The target is a bacterial protein containing a MazG-like NTP pyrophosphohydrolase domain. The binder, an antibody Fv, sits on a largely helical site that mixes acidic side chains with lysines and aromatic rings.

Target sequence: MKLSELQSHIKEFDYAPEQSEHYFFKLIEEVGELSESIRKGKSGQPTLDELKGSVAEELYDVLYYVCALANIHGVNLEKTHELKEVLNKVKYNR

Starting antibody: VH: QVQLQESGPGLVKPSQTLSLTCSFSGFDGPISYLSAGWIRQPSGKGLEWLAHINHKDRISYNPSLKSRLTISKDTSKNQVSLKITSVTAADTAVYFCARLRYRSDPFESWGQGTLVTVSS VL: DIQMTQSTSSLSASVGDRVTITCRASQSINGFLNWYQQKPGKAVKLLIYWASRLQSGVPSRFSGSGSGTDYTLTISSLQQEDFATYFCQQDFGRLMTFGQGTKLEIK

Computed backbone of the complex, before any changes:
């Protein structure tokens, strides 16, 4: 799945553009959950039965809210990556 | 469809512990993600949130009642329970359980409520 | 603690009317605002979440709006089944609090 497809999927089910702060607060909550899972959770790729509380779950939940914020701000993250790579190639001689 | 059913004692004497159980059926996700809360409504009055446990097992209590409340979840029985210690007449109310909506935490589905009367 | 105020406790209206119910928070709640419908003898029903998102199965005549401290629920054309008590509720703070309710009565 491409990142733009994930953004489109999330926008279909979770899109409230007038409530930007809501998505930010949820993002921060998930970063907190990720922090705890790194300390106490299971690493690696889990099965469905192992998913709850895993690092994988919390990483995805953080990505989810990054994508939701991108959607409500009209940002395509794949395109933004391309723009950053232009700058990074100059800055870091890559 | 998720179904919620409250179960409680109906009548409780002052100073006793009130125990309530919310039974869930028709839950089609992983049982470990079961989330619920408890809300009460005294006769002719508004709604008061008591406690909830979310899909990541985080527990929140109404601060004014926290010392008297215990919420617990039993995923093997598809149940969420609430205990309220040291009850008084002020605890007389209809008690509702409700399922939390995933990712946004509103009370998406509610039970019909169970009346609990505290009377000596 | 965040208090939720519904300034109108009772509102009379006729079928077909446009009805607006207001809710004010004592501090900014950033869209963490839900609307519920309560009828005697029935389970409480979620109508609107995140201030403006319509819950699945709720008629499109219901809508929500607002930000910061001021929020509204609108019924664009009142139906017979819409006579009920409506509660707002915030979940921005640690204490989830409800407004005291607005009873919508037949005129």
């Amino acid at each position: 799945m491409k990142l733009s497809e994930l953004q489109s999927h999330i926008k279909e089910f979770d899109y409230a553009p007038e409530q930007s702060e809501h998505y930010f607060f949820k993002l921060i909550e998930e970063v907190g959950e990720l922090s705890e899972s790194i300390r106490k959770g299971k690493s690696g790729q889990p099965t469905l039965d192992e998913l709850k509380g895993s690092v994988a779950e919390e990483l995805y939940d953080v990505l989810y809210y990054v994508c939701a914020l991108a959607n409500i701000h009209g940002v395509n993250l794949e395109k933004t990556h391309e723009l950053k790579e232009v700058l990074n190639k100059v800055k870091y001689n890559r | 469809q998720v179904q919620l059913q409250e179960s409680g004692p109906g009548l409780v004497k002052p100073s006793q512990t009130l125990s309530l159980t919310c039974s869930f059926s028709g839950f089609d996700g992983p049982i470990s993600y079961l989330s619920a809360g408890w809300i009460r409504q005294p006769s002719g009055k508004g709604l008061e949130w008591l406690a909830h446990i979310n899909h990541k097992d985080r527990i929140s209590y109404n601060p004014s009642l926290k010392s008297r409340l215990t919420i617990s979840k039993d995923t093997s029985k598809n149940q969420v329970s609430l205990k309220i210690t040291s009850v008084t007449a002020a605890d007389t109310a209809v008690y509702f359980c409700a399922r939390l909506r995933y990712r946004s935490d509103p009370f998406e589905s509610w039970g019909q409520g169970t009346l609990v009367t505290v009377s000596s | 603690d965040i208090q939720m105020t519904q300034s109108t406790s009772s509102l009379s209206a006729s079928v077909g009317d446009r009805v607006t119910i207001t809710c004010r928070a004592s501090q900014s709640i950033n869209g963490f605002l839900n609307w519920y419908q309560q009828k005697p003898g029935k389970a409480v029903k979620l109508l609107i979440y995140w201030a403006s998102r319509l819950q699945s199965g709720v008629p499109s005549r219901f809508s929500g709006s607002g930000s910061g401290t001021d929020y509204t629920l609108t019924i664009s054309s009142l139906q017979q089944e819409d006579f009920a008590t409506y509660f707002c509720q915030q979940d921005f703070g640690r204490l989830m609090t409800f407004g005291q309710g607005t009873k919508l009565e037949i005129k």

All structures here are predictions, and each effect on binding is computed from them rather than measured. Antibody residues are marked heavy or light and numbered sequentially along each chain; unmarked residues are the target's. Each variant is compared with the baseline, the best design up to that point.

## Variant 1

Heavy S32 hydrogen-bonds to K52, light F92 rests against F25, and heavy R103 forms a salt bridge with D61 while touching K26, Y64 and Y65. What do heavy S32->E, heavy R103->A and light F92->W do together?

Result: Predicted affinity decreases, and no reliable pose emerges. Losing the salt bridge is one plausible cause.

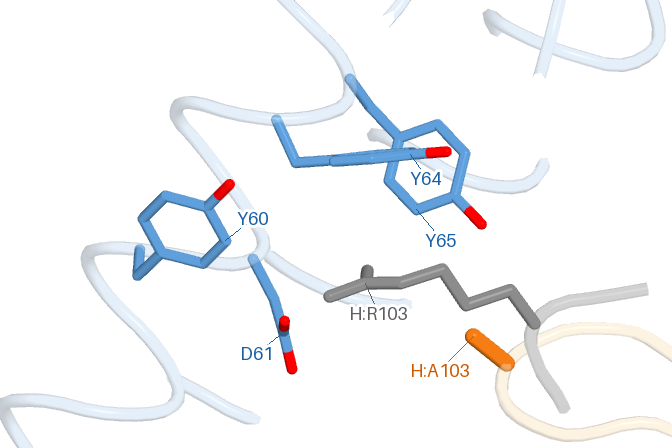
Heavy R103->A laid onto the baseline pose, with the old side chain gray, the new one orange, and target Y60, D61, Y64 and Y65 blue. Only one of the repeated predictions is pictured each time, with dashes for its possible hydrogen bonds; a bond that most other predictions lack is treated as absent in the text.

## Variant 2

Light F32 lies against H22 and F25, while light R53 contacts the stretch from F13 to A16. What if light F32->I and light R53->E accompany heavy R103->Y, which replaces D61's partner?

Result: The modelled interaction gets weaker, with no dependable placement. Removing positive charges and adding a negative one may suit this acidic site poorly.

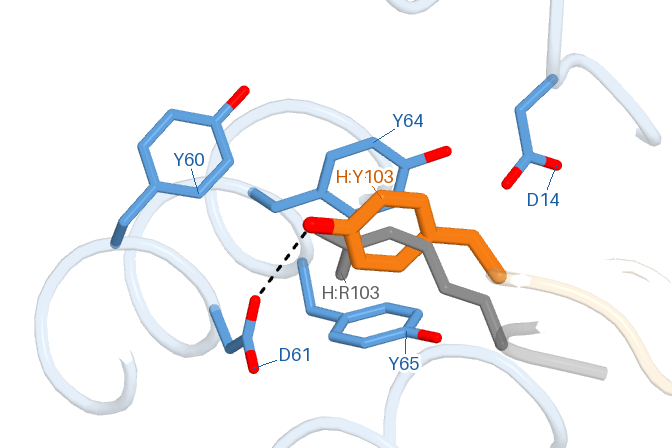
Heavy R103->Y with target D14, D61, Y64 and Y65.

## Variant 3

How do heavy R103->F and light F92->Y fare in place of the residues meeting D61 and F25?

Result: Predicted affinity falls and the pose is uncertain. Phenylalanine could pack against the target's tyrosines, but probably cannot make up for the lost charge pair.

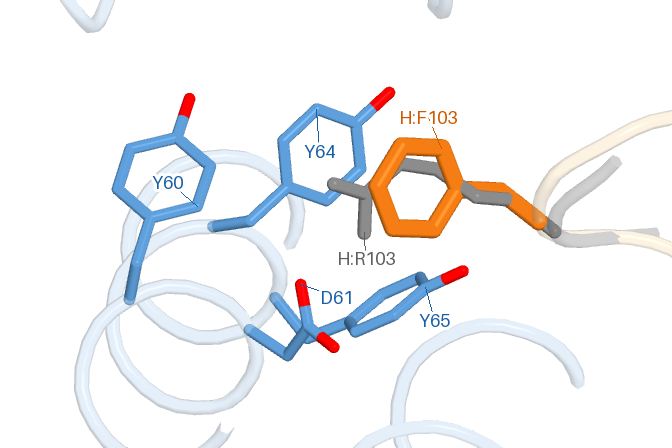
Heavy R103->F with target D61, Y64 and Y65.

## Variant 4

Heavy D57 pairs with K52, heavy R58 with E33 and E36, and light F92 touches F25. What follows from heavy D57->I, heavy R58->N and light F92->N?

Result: The modelled interaction weakens. The pose is too doubtful to interpret, though the loss of complementary charges may contribute.

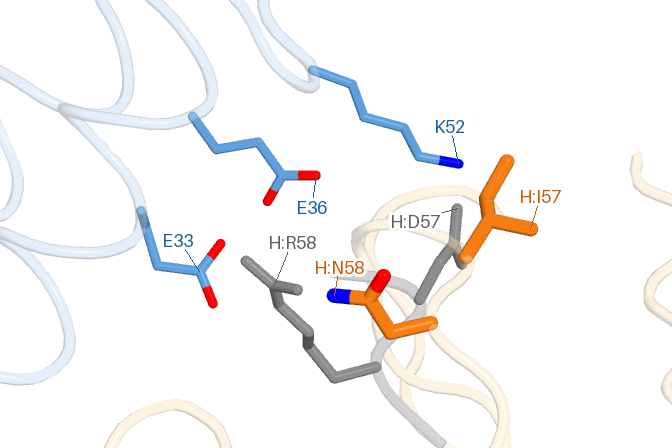
Heavy D57->I and R58->N with target E33, E36 and K52.

## Variant 5

Heavy Y33 contacts K52 and E57, heavy R58 bridges E33 and E36, and heavy D105 pairs with K26. What about heavy Y33->G, R58->E and D105->I?

Result: Predicted affinity drops, without a trustworthy pose. Charge repulsion at heavy position 58 is a possible reason, as are the lost ring and aspartate.

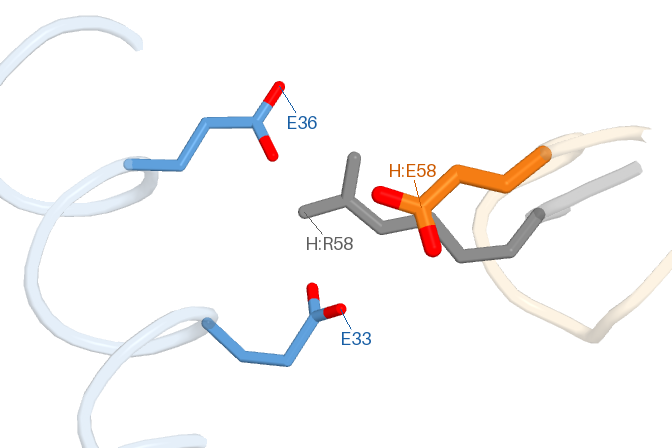
Heavy R58->E laid onto the baseline pose, with target E33 and E36.

## Variant 6

Light N30 sits against E21 and F25, whereas light L95 has no lasting target contact. What comes of light N30->H and L95->I?

Result: Predicted affinity increases, and both swaps enter the baseline. The histidine keeps the packing and adds a hydrogen bond to E21, which may explain the gain. Light W50 also picks up A16 and Q19 while losing D14.

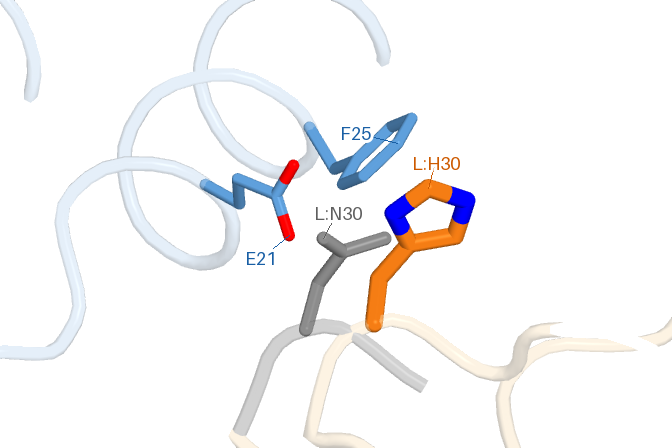
Light N30->H with target E21 and F25.

## Variant 7

Heavy Y33 touches K52 and hydrogen-bonds to E57, heavy H55 now only grazes K52, and heavy L100 lacks a steady partner. How do heavy Y33->W, H55->S and L100->D fare?

Result: The modelled interaction gets stronger, and all three are kept. Tryptophan gives up the hydrogen bond but extends the packing to L51, while serine makes a backbone hydrogen bond to K52. The broader ring may cover this patch better.

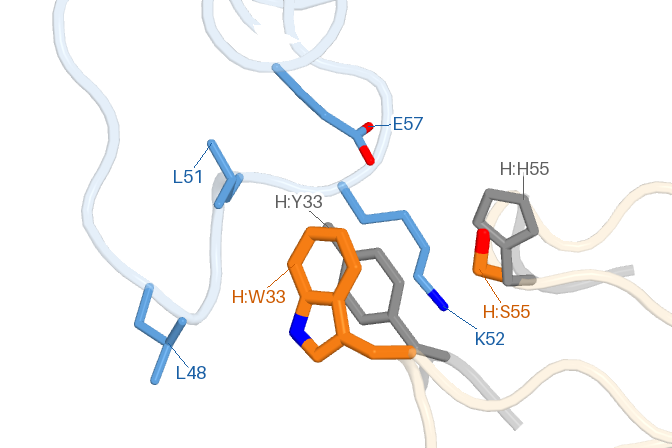
Heavy Y33->W and H55->S with target L51, K52 and E57.

## Variant 8

Light G31 now has a backbone hydrogen bond to H22, and heavy P106 has no persistent contact. What do light G31->S and heavy P106->A bring?

Result: Predicted affinity rises, so both carry forward. The serine merely brushes Q19, but light W50 gains a hydrogen bond to H22. The benefit may be indirect, through loop shape.

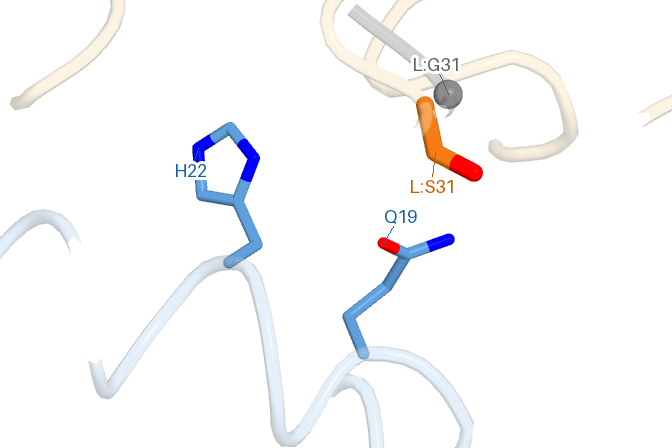
Light G31->S with target Q19 and H22.

## Variant 9

In this baseline, neither heavy P30 nor heavy D105 steadily touches the target. What happens with heavy P30->S and D105->N?

Result: Predicted affinity is essentially unchanged, and the baseline stays. Heavy S32 gains a hydrogen bond to K52, to no evident benefit.

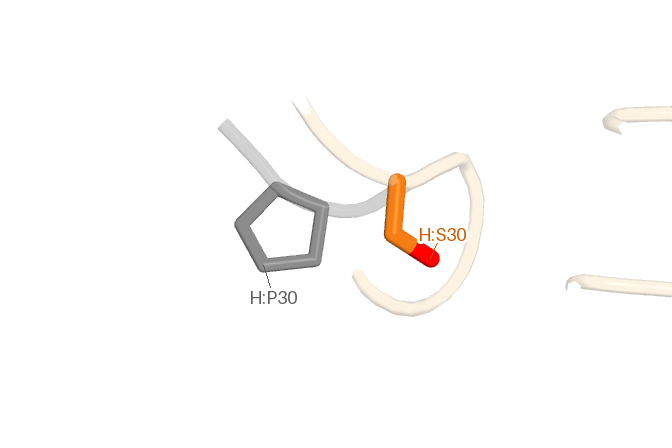
Heavy P30->S, with no target residue near enough to draw.

## Variant 10

Heavy S32 makes a backbone hydrogen bond to K52, and light F92 leans on F25. What is the effect of heavy S32->Y with light F92->Y?

Result: The modelled interaction gets weaker. Heavy Y32 adds a bond to L48's backbone and packing against K52, and light Y92 still meets F25. However, heavy S55 loses its bond to K52, perhaps because the new ring crowds that spot.

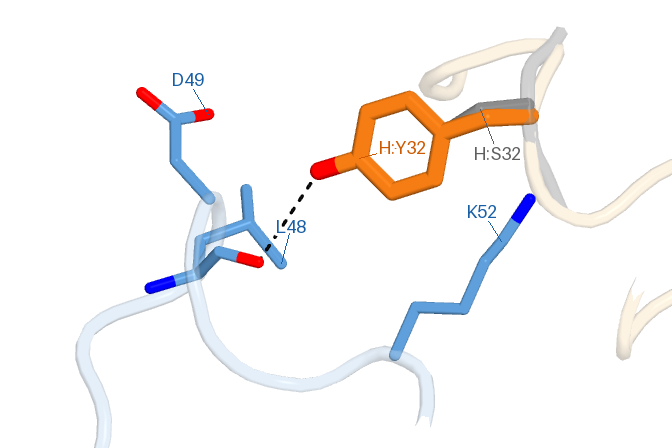
Heavy S32->Y with target L48, D49 and K52.

## Variant 11

Light W50 nestles among A16, Q19, H22 and Y23, while light F92 covers F25. How do light W50->T and F92->K compare?

Result: Predicted affinity decreases sharply. Threonine retains only Q19 and H22, lysine finds no stable partner, and light R53 loses A16 and E18. Removing aromatic surface likely loosens the light chain's fit.

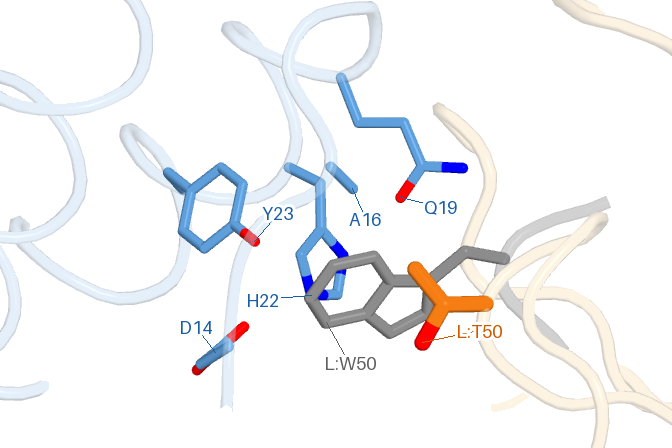
Light W50->T with target A16, Q19, H22 and Y23.

## Variant 12

Heavy R103 pairs with D61 and lies against Y64 and Y65; light F92 meets F25. What of heavy R103->H with light F92->Y?

Result: The modelled interaction becomes far weaker, with no credible pose. Histidine, shorter and mostly neutral, probably cannot maintain the salt bridge.

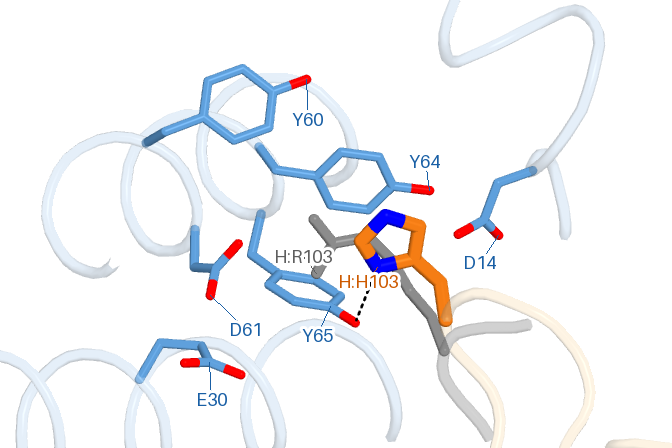
Heavy R103->H with target E30, D61, Y64 and Y65.

## Variant 13

Heavy S104, heavy D105 and light R94 all lack consistent target contacts. What do heavy S104->D, heavy D105->N and light R94->H do?

Result: Predicted affinity increases, and all three join the baseline. Heavy D104 just skims H22 and the others still have no steady partner, so the contacts do not explain the gain.

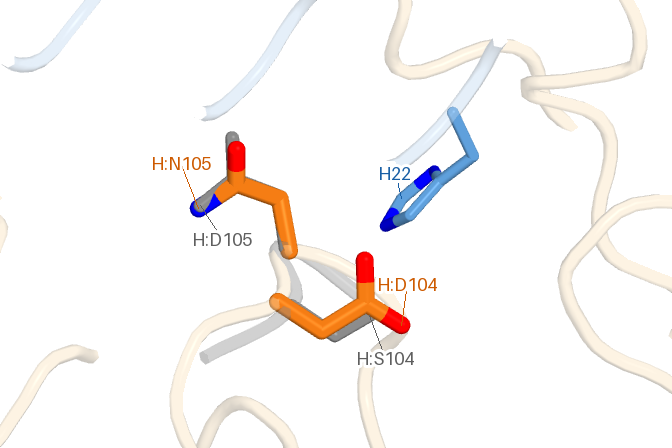
Heavy S104->D and D105->N with target H22.

## Variant 14

Heavy Y102 grazes Y64, while light W50 fits against A16, Q19 and H22. What follows from heavy Y102->M and light W50->N?

Result: Predicted affinity falls steeply. Asparagine keeps a backbone bond to Q19 and packing against H22, but light R53 again loses A16 and E18. The resemblance to variant 11 suggests that the missing tryptophan is the main cause.

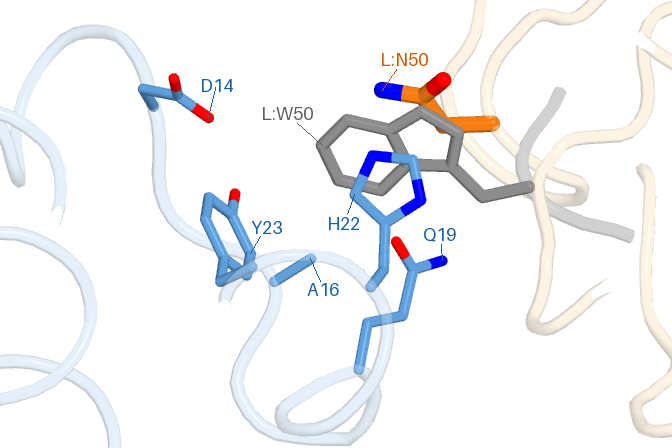
Light W50->N with target A16, Q19, H22 and Y23.

## Variant 15

Heavy W33 spans L51, K52 and E57, and heavy S55 has a backbone bond to K52. How do heavy W33->H and S55->D fare?

Result: The modelled interaction weakens. Histidine hydrogen-bonds to E57 but loses the packing, and aspartate scarcely reaches K52. Broad coverage may matter more here than a bond to E57.

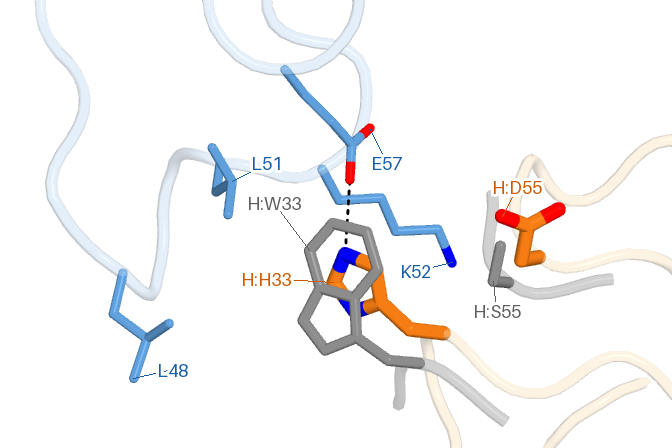
Heavy W33->H and S55->D with target L51, K52 and E57.

## Variant 16

Heavy S55 bonds to K52, and light S31 brushes Q19. What happens with heavy S55->D and light S31->Y?

Result: The modelled interaction gets much weaker. The tyrosine settles against Q19 and light S52 gains a bond to it, but the aspartate lies near the equally negative E57. Repulsion is a likely cost, though the bulky tyrosine may also contribute.

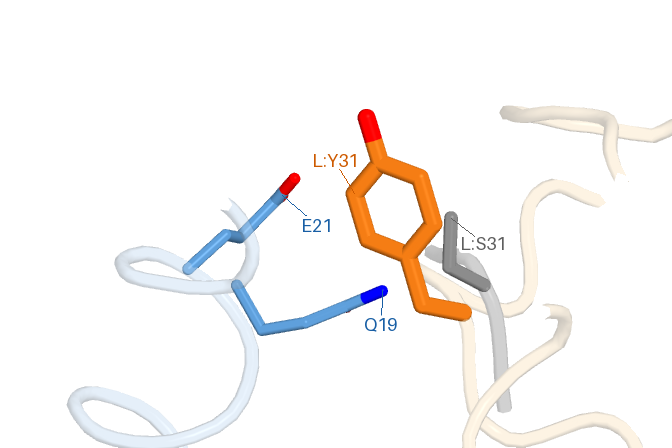
Light S31->Y with target Q19 and E21.

## What the predictions favor

The best design is variant 13, which also carries the swaps from variants 6, 7 and 8. Its predicted affinity is far above that of the starting antibody, and its interface is modelled with moderate confidence.

Final antibody: VH: QVQLQESGPGLVKPSQTLSLTCSFSGFDGPISWLSAGWIRQPSGKGLEWLAHINSKDRISYNPSLKSRLTISKDTSKNQVSLKITSVTAADTAVYFCARDRYRDNAFESWGQGTLVTVSS VL: DIQMTQSTSSLSASVGDRVTITCRASQSIHSFLNWYQQKPGKAVKLLIYWASRLQSGVPSRFSGSGSGTDYTLTISSLQQEDFATYFCQQDFGHIMTFGQGTKLEIK

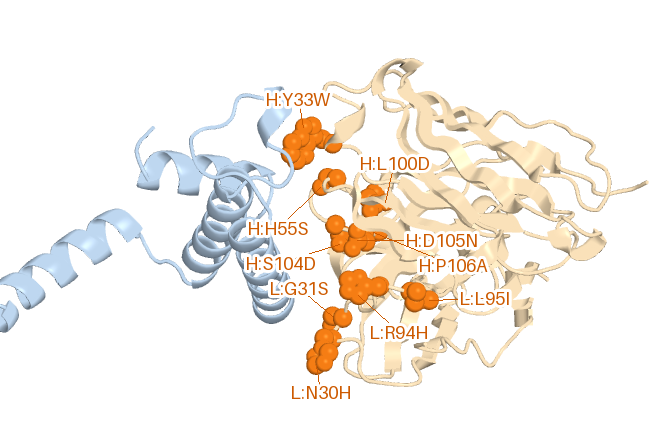
The final complex, with the target pale blue, the antibody pale orange, and side chains that differ from the start as orange spheres.

Because swaps always come in groups, the preference at any one position is an inference. On the heavy chain, the predictions favor complementary charges: heavy R103 at D61, heavy R58 at E33 and E36, and heavy D57 at K52. Heavy K56, never varied, pairs with E30, E58 and D61. Around L51, K52 and E57, they favor the broad ring of heavy W33 and the small, neutral heavy S55.

On the light chain, they favor rings: light W50 against A16, Q19 and H22, light F32 and light F92 around F25, and light H30, which also bonds to E21. Light R53 supplies a positive partner for E18.

The predictions argue against stripping these arginines, shrinking either tryptophan, putting an acid at heavy position 55 or 58, or adding bulk at heavy position 32 or light position 31. An added contact does not guarantee higher predicted affinity, and residues with little direct contact can still matter.